The target is a photolyase/cryptochrome alpha/beta domain-containing protein from a viral metagenome.

Target sequence: MILIIRGHLRETFNNNDFYNLLKKIYETNNILKIYIHTWNIFSNNISWREINENKKEVTEKIMYEYFRELKDLIKHIIIDDDNKIELIGNLEGKIAGTKMPVLGWKNYWYSQFKIIDYIKSTNDLNSSELIVNLRFDVLNNSNSINQNWIIYFIKNNLDTCFYKNKFFIDDEILGLDNIYLGNINTMYKLIYNFNNNLDTIIKKYKTKHPEYLVYYENNCLTPK

Starting minibinder sequence: MLEKYLKKLARLAARRLAGESSIDLDGQAYQALRRVMRLGYEEYGEAVDESEDMRRLPFEKQMEKTAEMLREHGFEPDEETKETIRRIKEKFG

Predicted starting complex, target first:
Amino acid sequence: MILIIRGHLRETFNNNDFYNLLKKIYETNNILKIYIHTWNIFSNNISWREINENKKEVTEKIMYEYFRELKDLIKHIIIDDDNKIELIGNLEGKIAGTKMPVLGWKNYWYSQFKIIDYIKSTNDLNSSELIVNLRFDVLNNSNSINQNWIIYFIKNNLDTCFYKNKFFIDDEILGLDNIYLGNINTMYKLIYNFNNNLDTIIKKYKTKHPEYLVYYENNCLTPK
Amino acid sequence: MLEKYLKKLARLAARRLAGESSIDLDGQAYQALRRVMRLGYEEYGEAVDESEDMRRLPFEKQMEKTAEMLREHGFEPDEETKETIRRIKEKFG
Repeated sequence: MILIIRGHLRETFNNNDFYNLLKKIYETNNILKIYIHTWNIFSNNISWREINENKKEVTEKIMYEYFRELKDLIKHIIIDDDNKIELIGNLEGKIAGTKMPVLGWKNYWYSQFKIIDYIKSTNDLNSSELIVNLRFDVLNNSNSINQNWIIYFIKNNLDTCFYKNKFFIDDEILGLDNIYLGNINTMYKLIYNFNNNLDTIIKKYKTKHPEYLVYYENNCLTPK
Repeated sequence: MLEKYLKKLARLAARRLAGESSIDLDGQAYQALRRVMRLGYEEYGEAVDESEDMRRLPFEKQMEKTAEMLREHGFEPDEETKETIRRIKEKFG
């Protein structure tokens, strides 16, 4: 099993909650390989939420120190500067009818593409190897998400991802952008489409809530 | 479907109010809450989970606010759900 961890660190390393989550995922007897994409600062202020900027430098050393014995599972780390990356299409304004900055969403899909593209380039394209893809700050994003729910979600959908080549988001009917389940092929297809075609996808679903775009588009990208 | 999942959510929330905590209870409860939120949005066009203040509320208060939105659109909760909401208000304000 592959674990993708992506996005800004924010406050994730201020306590052991995320480390305990990783340890619990590991203890379920799955082979775990960790691939990380993050940014060179702890947090920026490009969000629909009120988030304080923290320009403290992110390094591999900080991650190895936090991961402790789990650092030996880390296969690759990418740390990017959001001022030095090349994004596709429109970068200005907010998604229509919301407070969500377009730039923040472009960075969100770029981050995931950068690491899934690396995984695909170093693994068999037809690999059925399972992927859990989650944010660093997944436990701090909403009080409707906790460790028990994440473990339940993985446990109940893992076999379906393996035997049926299925892709899952944190609720198959309701999409939140915190956690995805799939394999290399299904994960790559989703992320590639959103990274390359986000402007078109936003227009296609302009009457739908933006956090649910993965649900609406996912029916077009995954085998049944 | 909305009535079914709201009833399921209320029963799971009542178990949490009584102090029960487990992987299976939390997994089902959080999934039911998200499902009710989405179905409510698809039916009535109002997303209750968009604000930072909403996302920082305890799970039970998020359920209460979601049920309140549904009621404002004419979806009356059943008596069991109303009782759970009353207990949430007693505990959390």

All structures and binding effects described here are computed predictions, not measurements.

For the binder carrying A18S, association with the target is predicted to be favored over the starting design. Position 18 lies in helix 1, and neither alanine nor serine makes steady contact with the target, so the contacts do not explain the gain. This mutant becomes the working design.

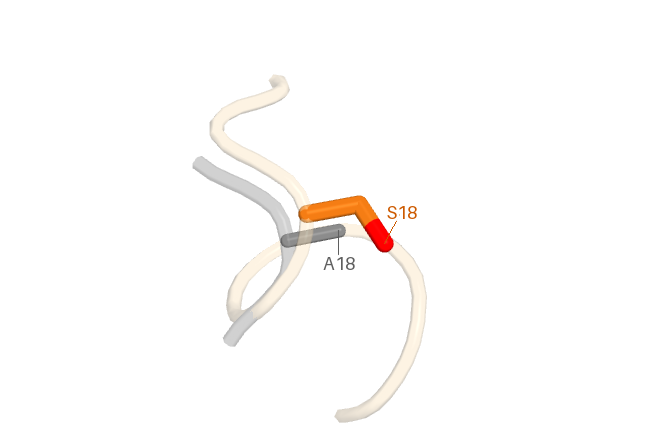
A18S, with no target residue near enough to draw; close-ups show the old side chain in gray, the new one in orange and target residues in blue. Dashes in these pictures mark polar contacts in a single prediction; only those that persist from model to model count as bonds in the text.

In terms of predicted binding, M37R with R87K is a large step backward from the working design. In helix 2, M37 has no steady target contact, and the arginine only grazes target E172 and I173. Position 87, in helix 5, stays out of contact. The binder shifts, reaching target P223 but losing the contacts of its I23, D26 and Y30 with target Y152, N146 and I145, respectively.

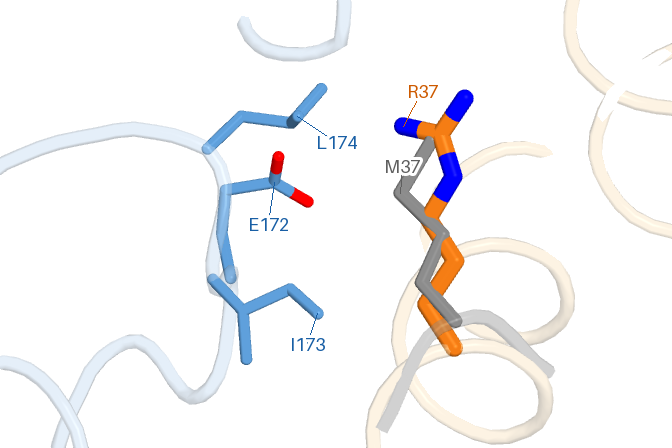
M37R with target E172, I173 and L174.

The computed outcome of M37R alone is a large loss of binding. The arginine now brushes target N143 and S144, and the binder again shifts, losing contacts made by its I23 and D26. R87K is therefore not needed for the loss; in this background, R37 appears to unsettle the pose without finding a firm partner.

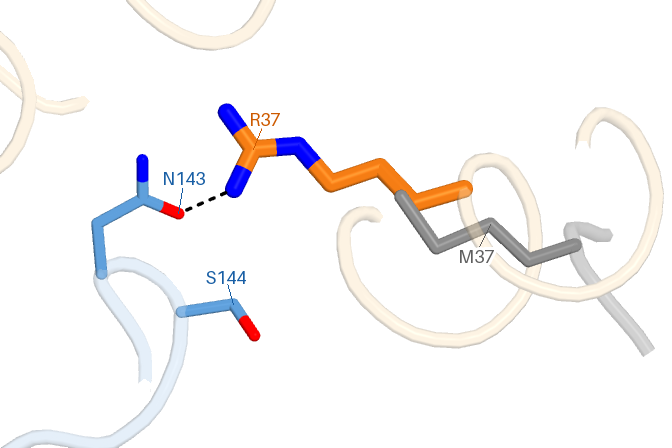
M37R with target N143 and S144.

For the mutant carrying Y30F and M37R, predicted association is strongly favored over the working design. In helix 2, F30 gives up the tyrosine's hydrogen bond to target N146 but keeps the ring's packing against S144, I145, N146 and W149. R37 now forms a salt bridge with target E172, while binder S22 and Q31 gain hydrogen bonds to target N148 and D171.

Since M37R alone fares badly, Y30F makes the difference in this background, perhaps by letting the helix settle where its arginine can reach the acidic loop. Y30F is not tested alone. Both substitutions join A18S in the working design.

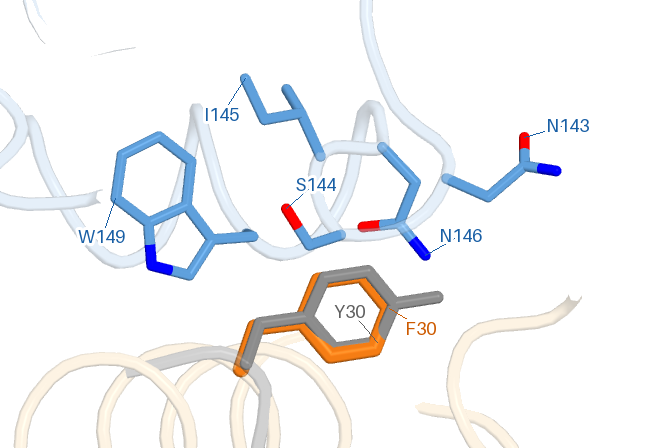
Y30F with target N143, S144, I145, N146 and W149.

For modelled binding, D24V is a major setback. Binder D24, near the start of helix 2, forms a salt bridge with target K155, and the valine mutant cannot be placed reliably on the target. Valine has no charge to offer the lysine, which may account for the loss.

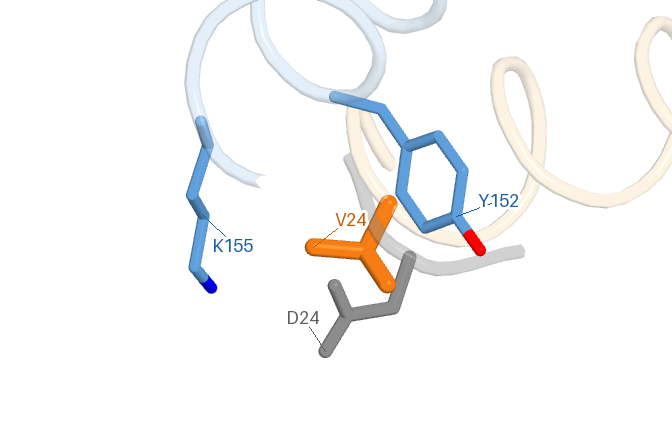
D24V, overlaid on the earlier pose, with target Y152 and K155.

The predicted result of E52I with F59E is a steep loss of binding. Isoleucine cannot keep the salt bridge between binder E52, in helix 3, and target R49. F59, in helix 4, only skims target N143 and S144, and glutamate replaces its large hydrophobic ring with a charge. No dependable pose emerges, and either substitution could be responsible.

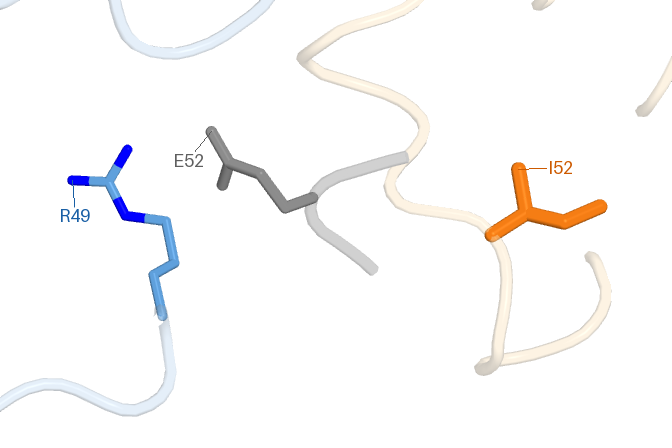
E52I, overlaid on the earlier pose, with target R49.

With D24I and Y41F, association is expected to be strongly disfavored relative to the working design. The binder again loses the charge that pairs with target K155, along with the hydroxyl of Y41, a helix 2 residue resting against target H209 and Y212. The pose is uncertain. The result echoes D24V, so it says little about Y41F itself.

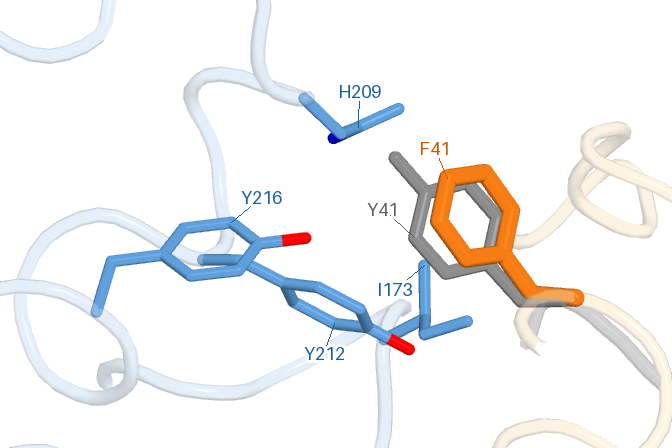
Y41F, overlaid on the earlier pose, with target I173, H209, Y212 and Y216.

In predicted binding, G27M with E52W falls far behind the working design. Binder G27, in helix 2, makes only glancing contact with target W149 and Y152, whereas methionine packs against both and I173. W52 loses the salt bridge to target R49 and finds no steady replacement. The binder moves, and its S22 and I23 lose their hold on target N148. The methionine may gain its packing by displacing the helix, though W52 could also be the cause.

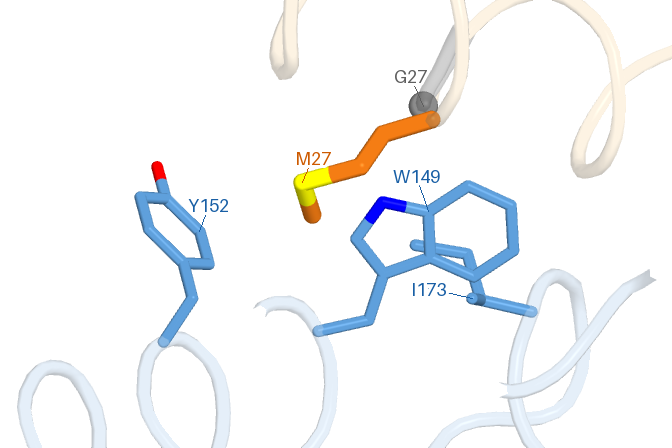
G27M, with the old binder overlaid on the new pose, beside target W149, Y152 and I173.

The modelled outcome of R34E with E50I is a large loss of binding. Binder R34, in the middle of helix 2, donates a hydrogen bond to the backbone of target S144, lies against W149, D171 and E172, and forms a salt bridge with D170. Glutamate packs only against target L174 and brings negative charge toward an acidic loop. The binder's R37 also loses its salt bridge.

In the loop after helix 2, I50 removes the like-charge pairing of E50 with target E211, but sacrifices its hydrogen bond to H209 and packing against L174. The two effects cannot be separated here.

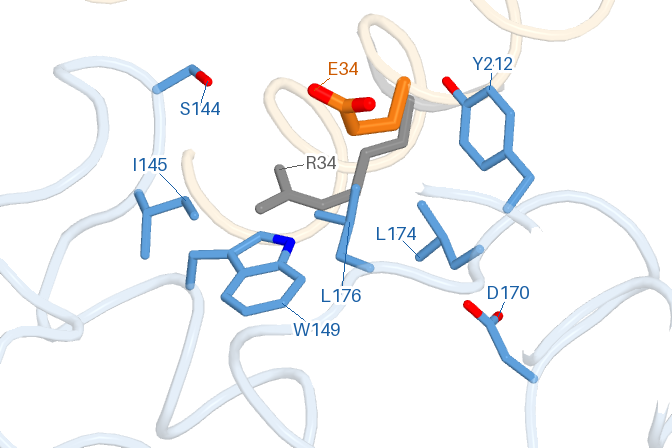
R34E with target S144, I145, W149, D170, L174, L176 and Y212.

For the binder carrying R34N, predicted association is strongly disfavored. Asparagine makes none of the arginine's contacts and merely brushes target L174. This lone substitution shows that position 34 matters, probably because a short, neutral side chain cannot both reach the backbone of target S144 and pair with D170.

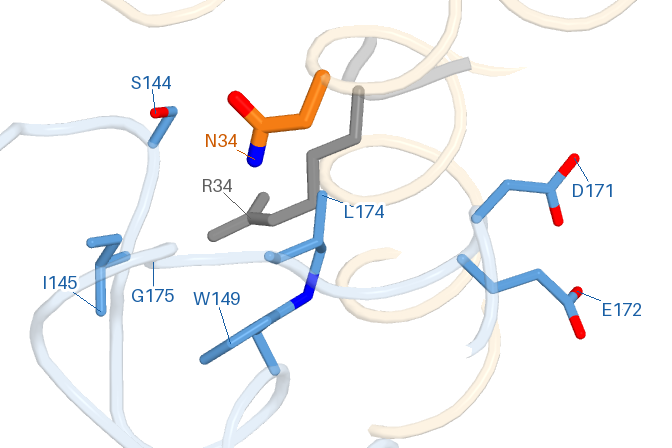
R34N with target S144, I145, W149, D171, E172, L174 and G175.

In terms of computed binding, I23L with G27A is a large step backward. At the start of helix 2, binder I23 fits against target N148, I151 and Y152, with G27 a turn away. Leucine changes the branching and alanine adds just a methyl group, yet no reliable pose is found. This patch may demand a close fit, although neither substitution is isolated.

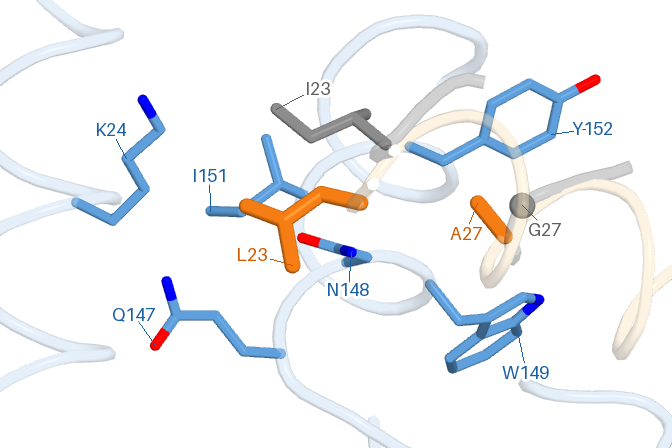
I23L and G27A, overlaid on the earlier pose, with target K24, Q147, N148, W149, I151 and Y152.

The expected outcome of I23E with R55D is a severe loss of binding, with no trustworthy pose. Glutamate puts a charge where binder I23 meets a largely hydrophobic patch. In helix 3, R55 stretches across target W48, S142 and L174 and makes a backbone hydrogen bond with N143. Aspartate is probably too short for that packing, and it reverses the charge.

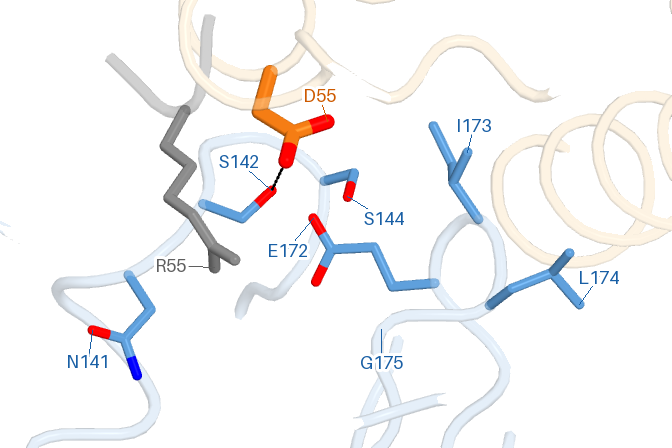
R55D with target N141, S142, S144, E172, I173, L174 and G175.

For the mutant with R16P and E50H, modelled association is far less favorable than for the working design. Binder R16 has no steady target contact, but proline could disrupt helix 1. Histidine replaces the glutamate that accepts a hydrogen bond from target H209 and sits close to E211. The pose is too uncertain to show which change matters.

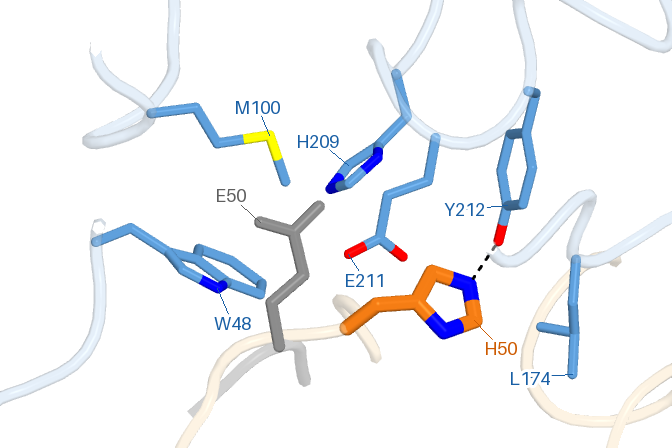
E50H with target W48, M100, L174, H209, E211 and Y212.

In predicted binding, R34V is a major step down, and the binder has no well-defined placement. Valine's side chain can supply neither the hydrogen bond to target S144 nor the salt bridge to D170. As with asparagine, the loss suggests a need for reach and positive charge.

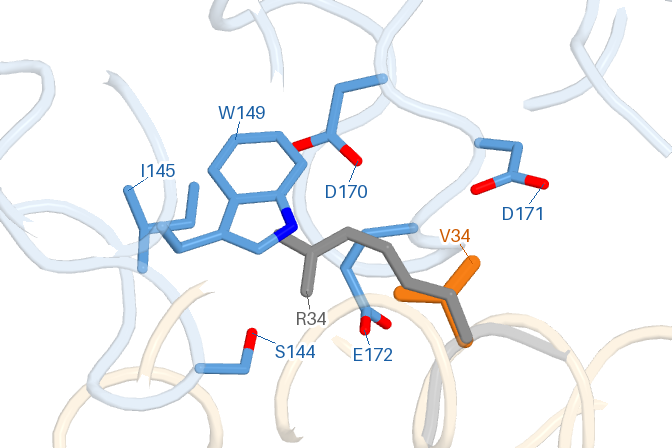
R34V, overlaid on the earlier pose, with target S144, I145, W149, D170, D171 and E172.

The computed outcome of R34H with R38K is a loss of binding, though milder than in the other position 34 mutants. Histidine keeps the hydrogen bond to the backbone of target S144 and the packing against W149, D171 and E172, but lacks the D170 salt bridge. A turn along the helix, K38 trades the arginine's salt bridge with target D171 for a hydrogen bond and packing with Y215. Binder Q31 and E50 also lose hydrogen bonds. What histidine preserves may soften the loss, while the missing charge pairs may explain the shortfall.

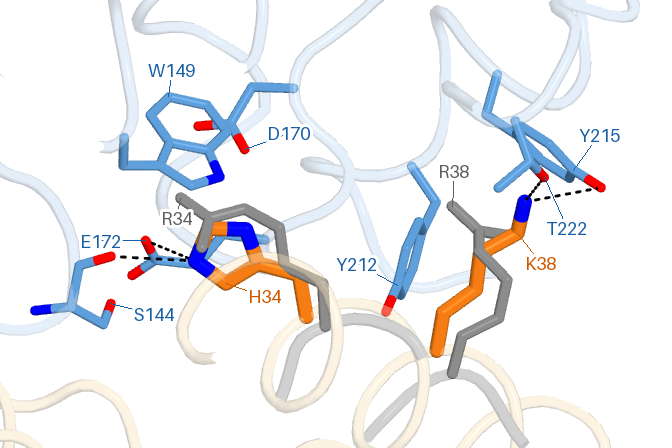
R34H and R38K with target S144, W149, D170, E172, Y212, Y215 and T222.

With F30T and R55M, association is predicted to be heavily disfavored. Threonine gains a hydrogen bond to the backbone of target S144 but retains only W149 from the ring's packing partners. Methionine keeps the contacts with target S142 and N143 but lets go of W48 and L174. Binder S22, D26 and Q31 lose hydrogen bonds too. The reduced packing at both sites plausibly outweighs the new polar contacts.

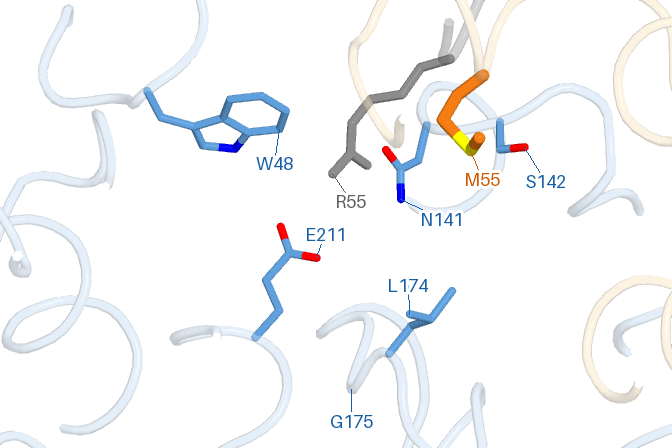
R55M with target W48, N141, S142, L174, G175 and E211.

For computed binding, D26E with Q62S is a large step backward. Binder D26, in helix 2, forms hydrogen bonds with target N146 and N148, and glutamate's extra length could spoil that geometry. Serine shortens Q62, a helix 4 residue that lightly touches target S142, N143, S144 and L174. Without a reliable pose, both explanations remain open.

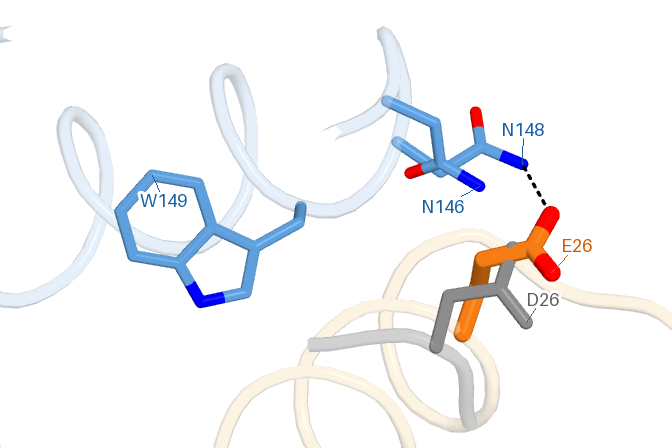
D26E with target N146, N148 and W149.

The predicted outcome of F30Y with R56Q is a large loss of binding. Tyrosine keeps the ring packing and restores the hydrogen bond to target N146, while Q56, in helix 3, preserves the backbone bond to N143. Elsewhere, binder R35 gains a salt bridge with target D171, but binder S22, Y41 and E52 lose contacts with target N148, Y212 and R49, respectively. This fits a preference for phenylalanine alongside R37, though R56Q may contribute.

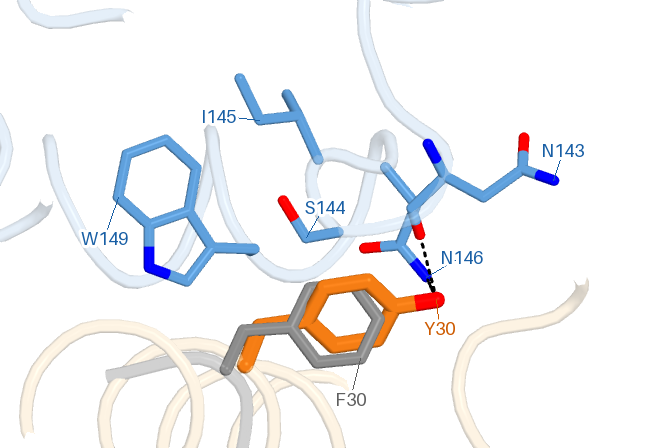
F30Y with target N143, S144, I145, N146 and W149.

The best design overall carries A18S, Y30F and M37R. It is predicted to bind far better than the starting design, and its interface is modelled with confidence.

Final sequence: MLEKYLKKLARLAARRLSGESSIDLDGQAFQALRRVRRLGYEEYGEAVDESEDMRRLPFEKQMEKTAEMLREHGFEPDEETKETIRRIKEKFG

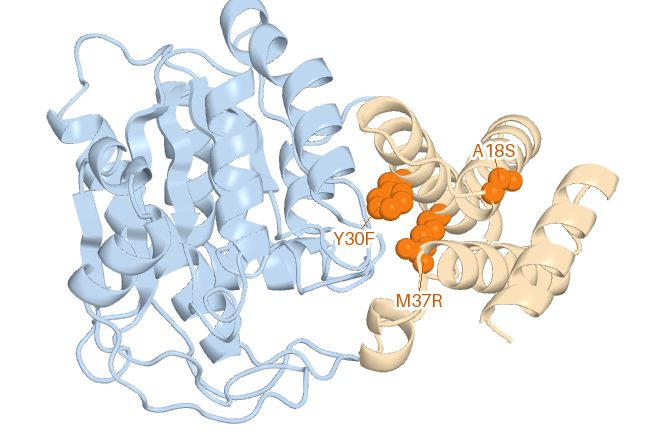
The final complex, with the target in pale blue, the binder in pale orange and side chains that differ from the start as orange spheres.

The predictions favor a binder whose helix 2 presents an aromatic ring and positive charges to this target. Phenylalanine at binder position 30 covers target S144 through N146 and W149, while arginines at 34, 37 and 38 pair with target D170, E172 and D171, respectively. R34 has the clearest support, and R37 is favored only in the company of F30. At the start of the helix, the models prefer aspartate at 24, facing target K155. Serine at 18 also helps, for reasons the contacts do not reveal.

Evidence from paired substitutions is less certain, but favors keeping the binder's I23 and G27 against the target surface around Y152, and its D26 beside target N146 and N148. It also favors binder E50 for target H209, binder E52 for target R49, and the long side chain of binder R55 across target W48 and L174. The predictions argue against shortening or neutralizing R34, making position 24 hydrophobic, crowding position 27, and accepting a new hydrogen bond or extra packing at the cost of existing contacts elsewhere.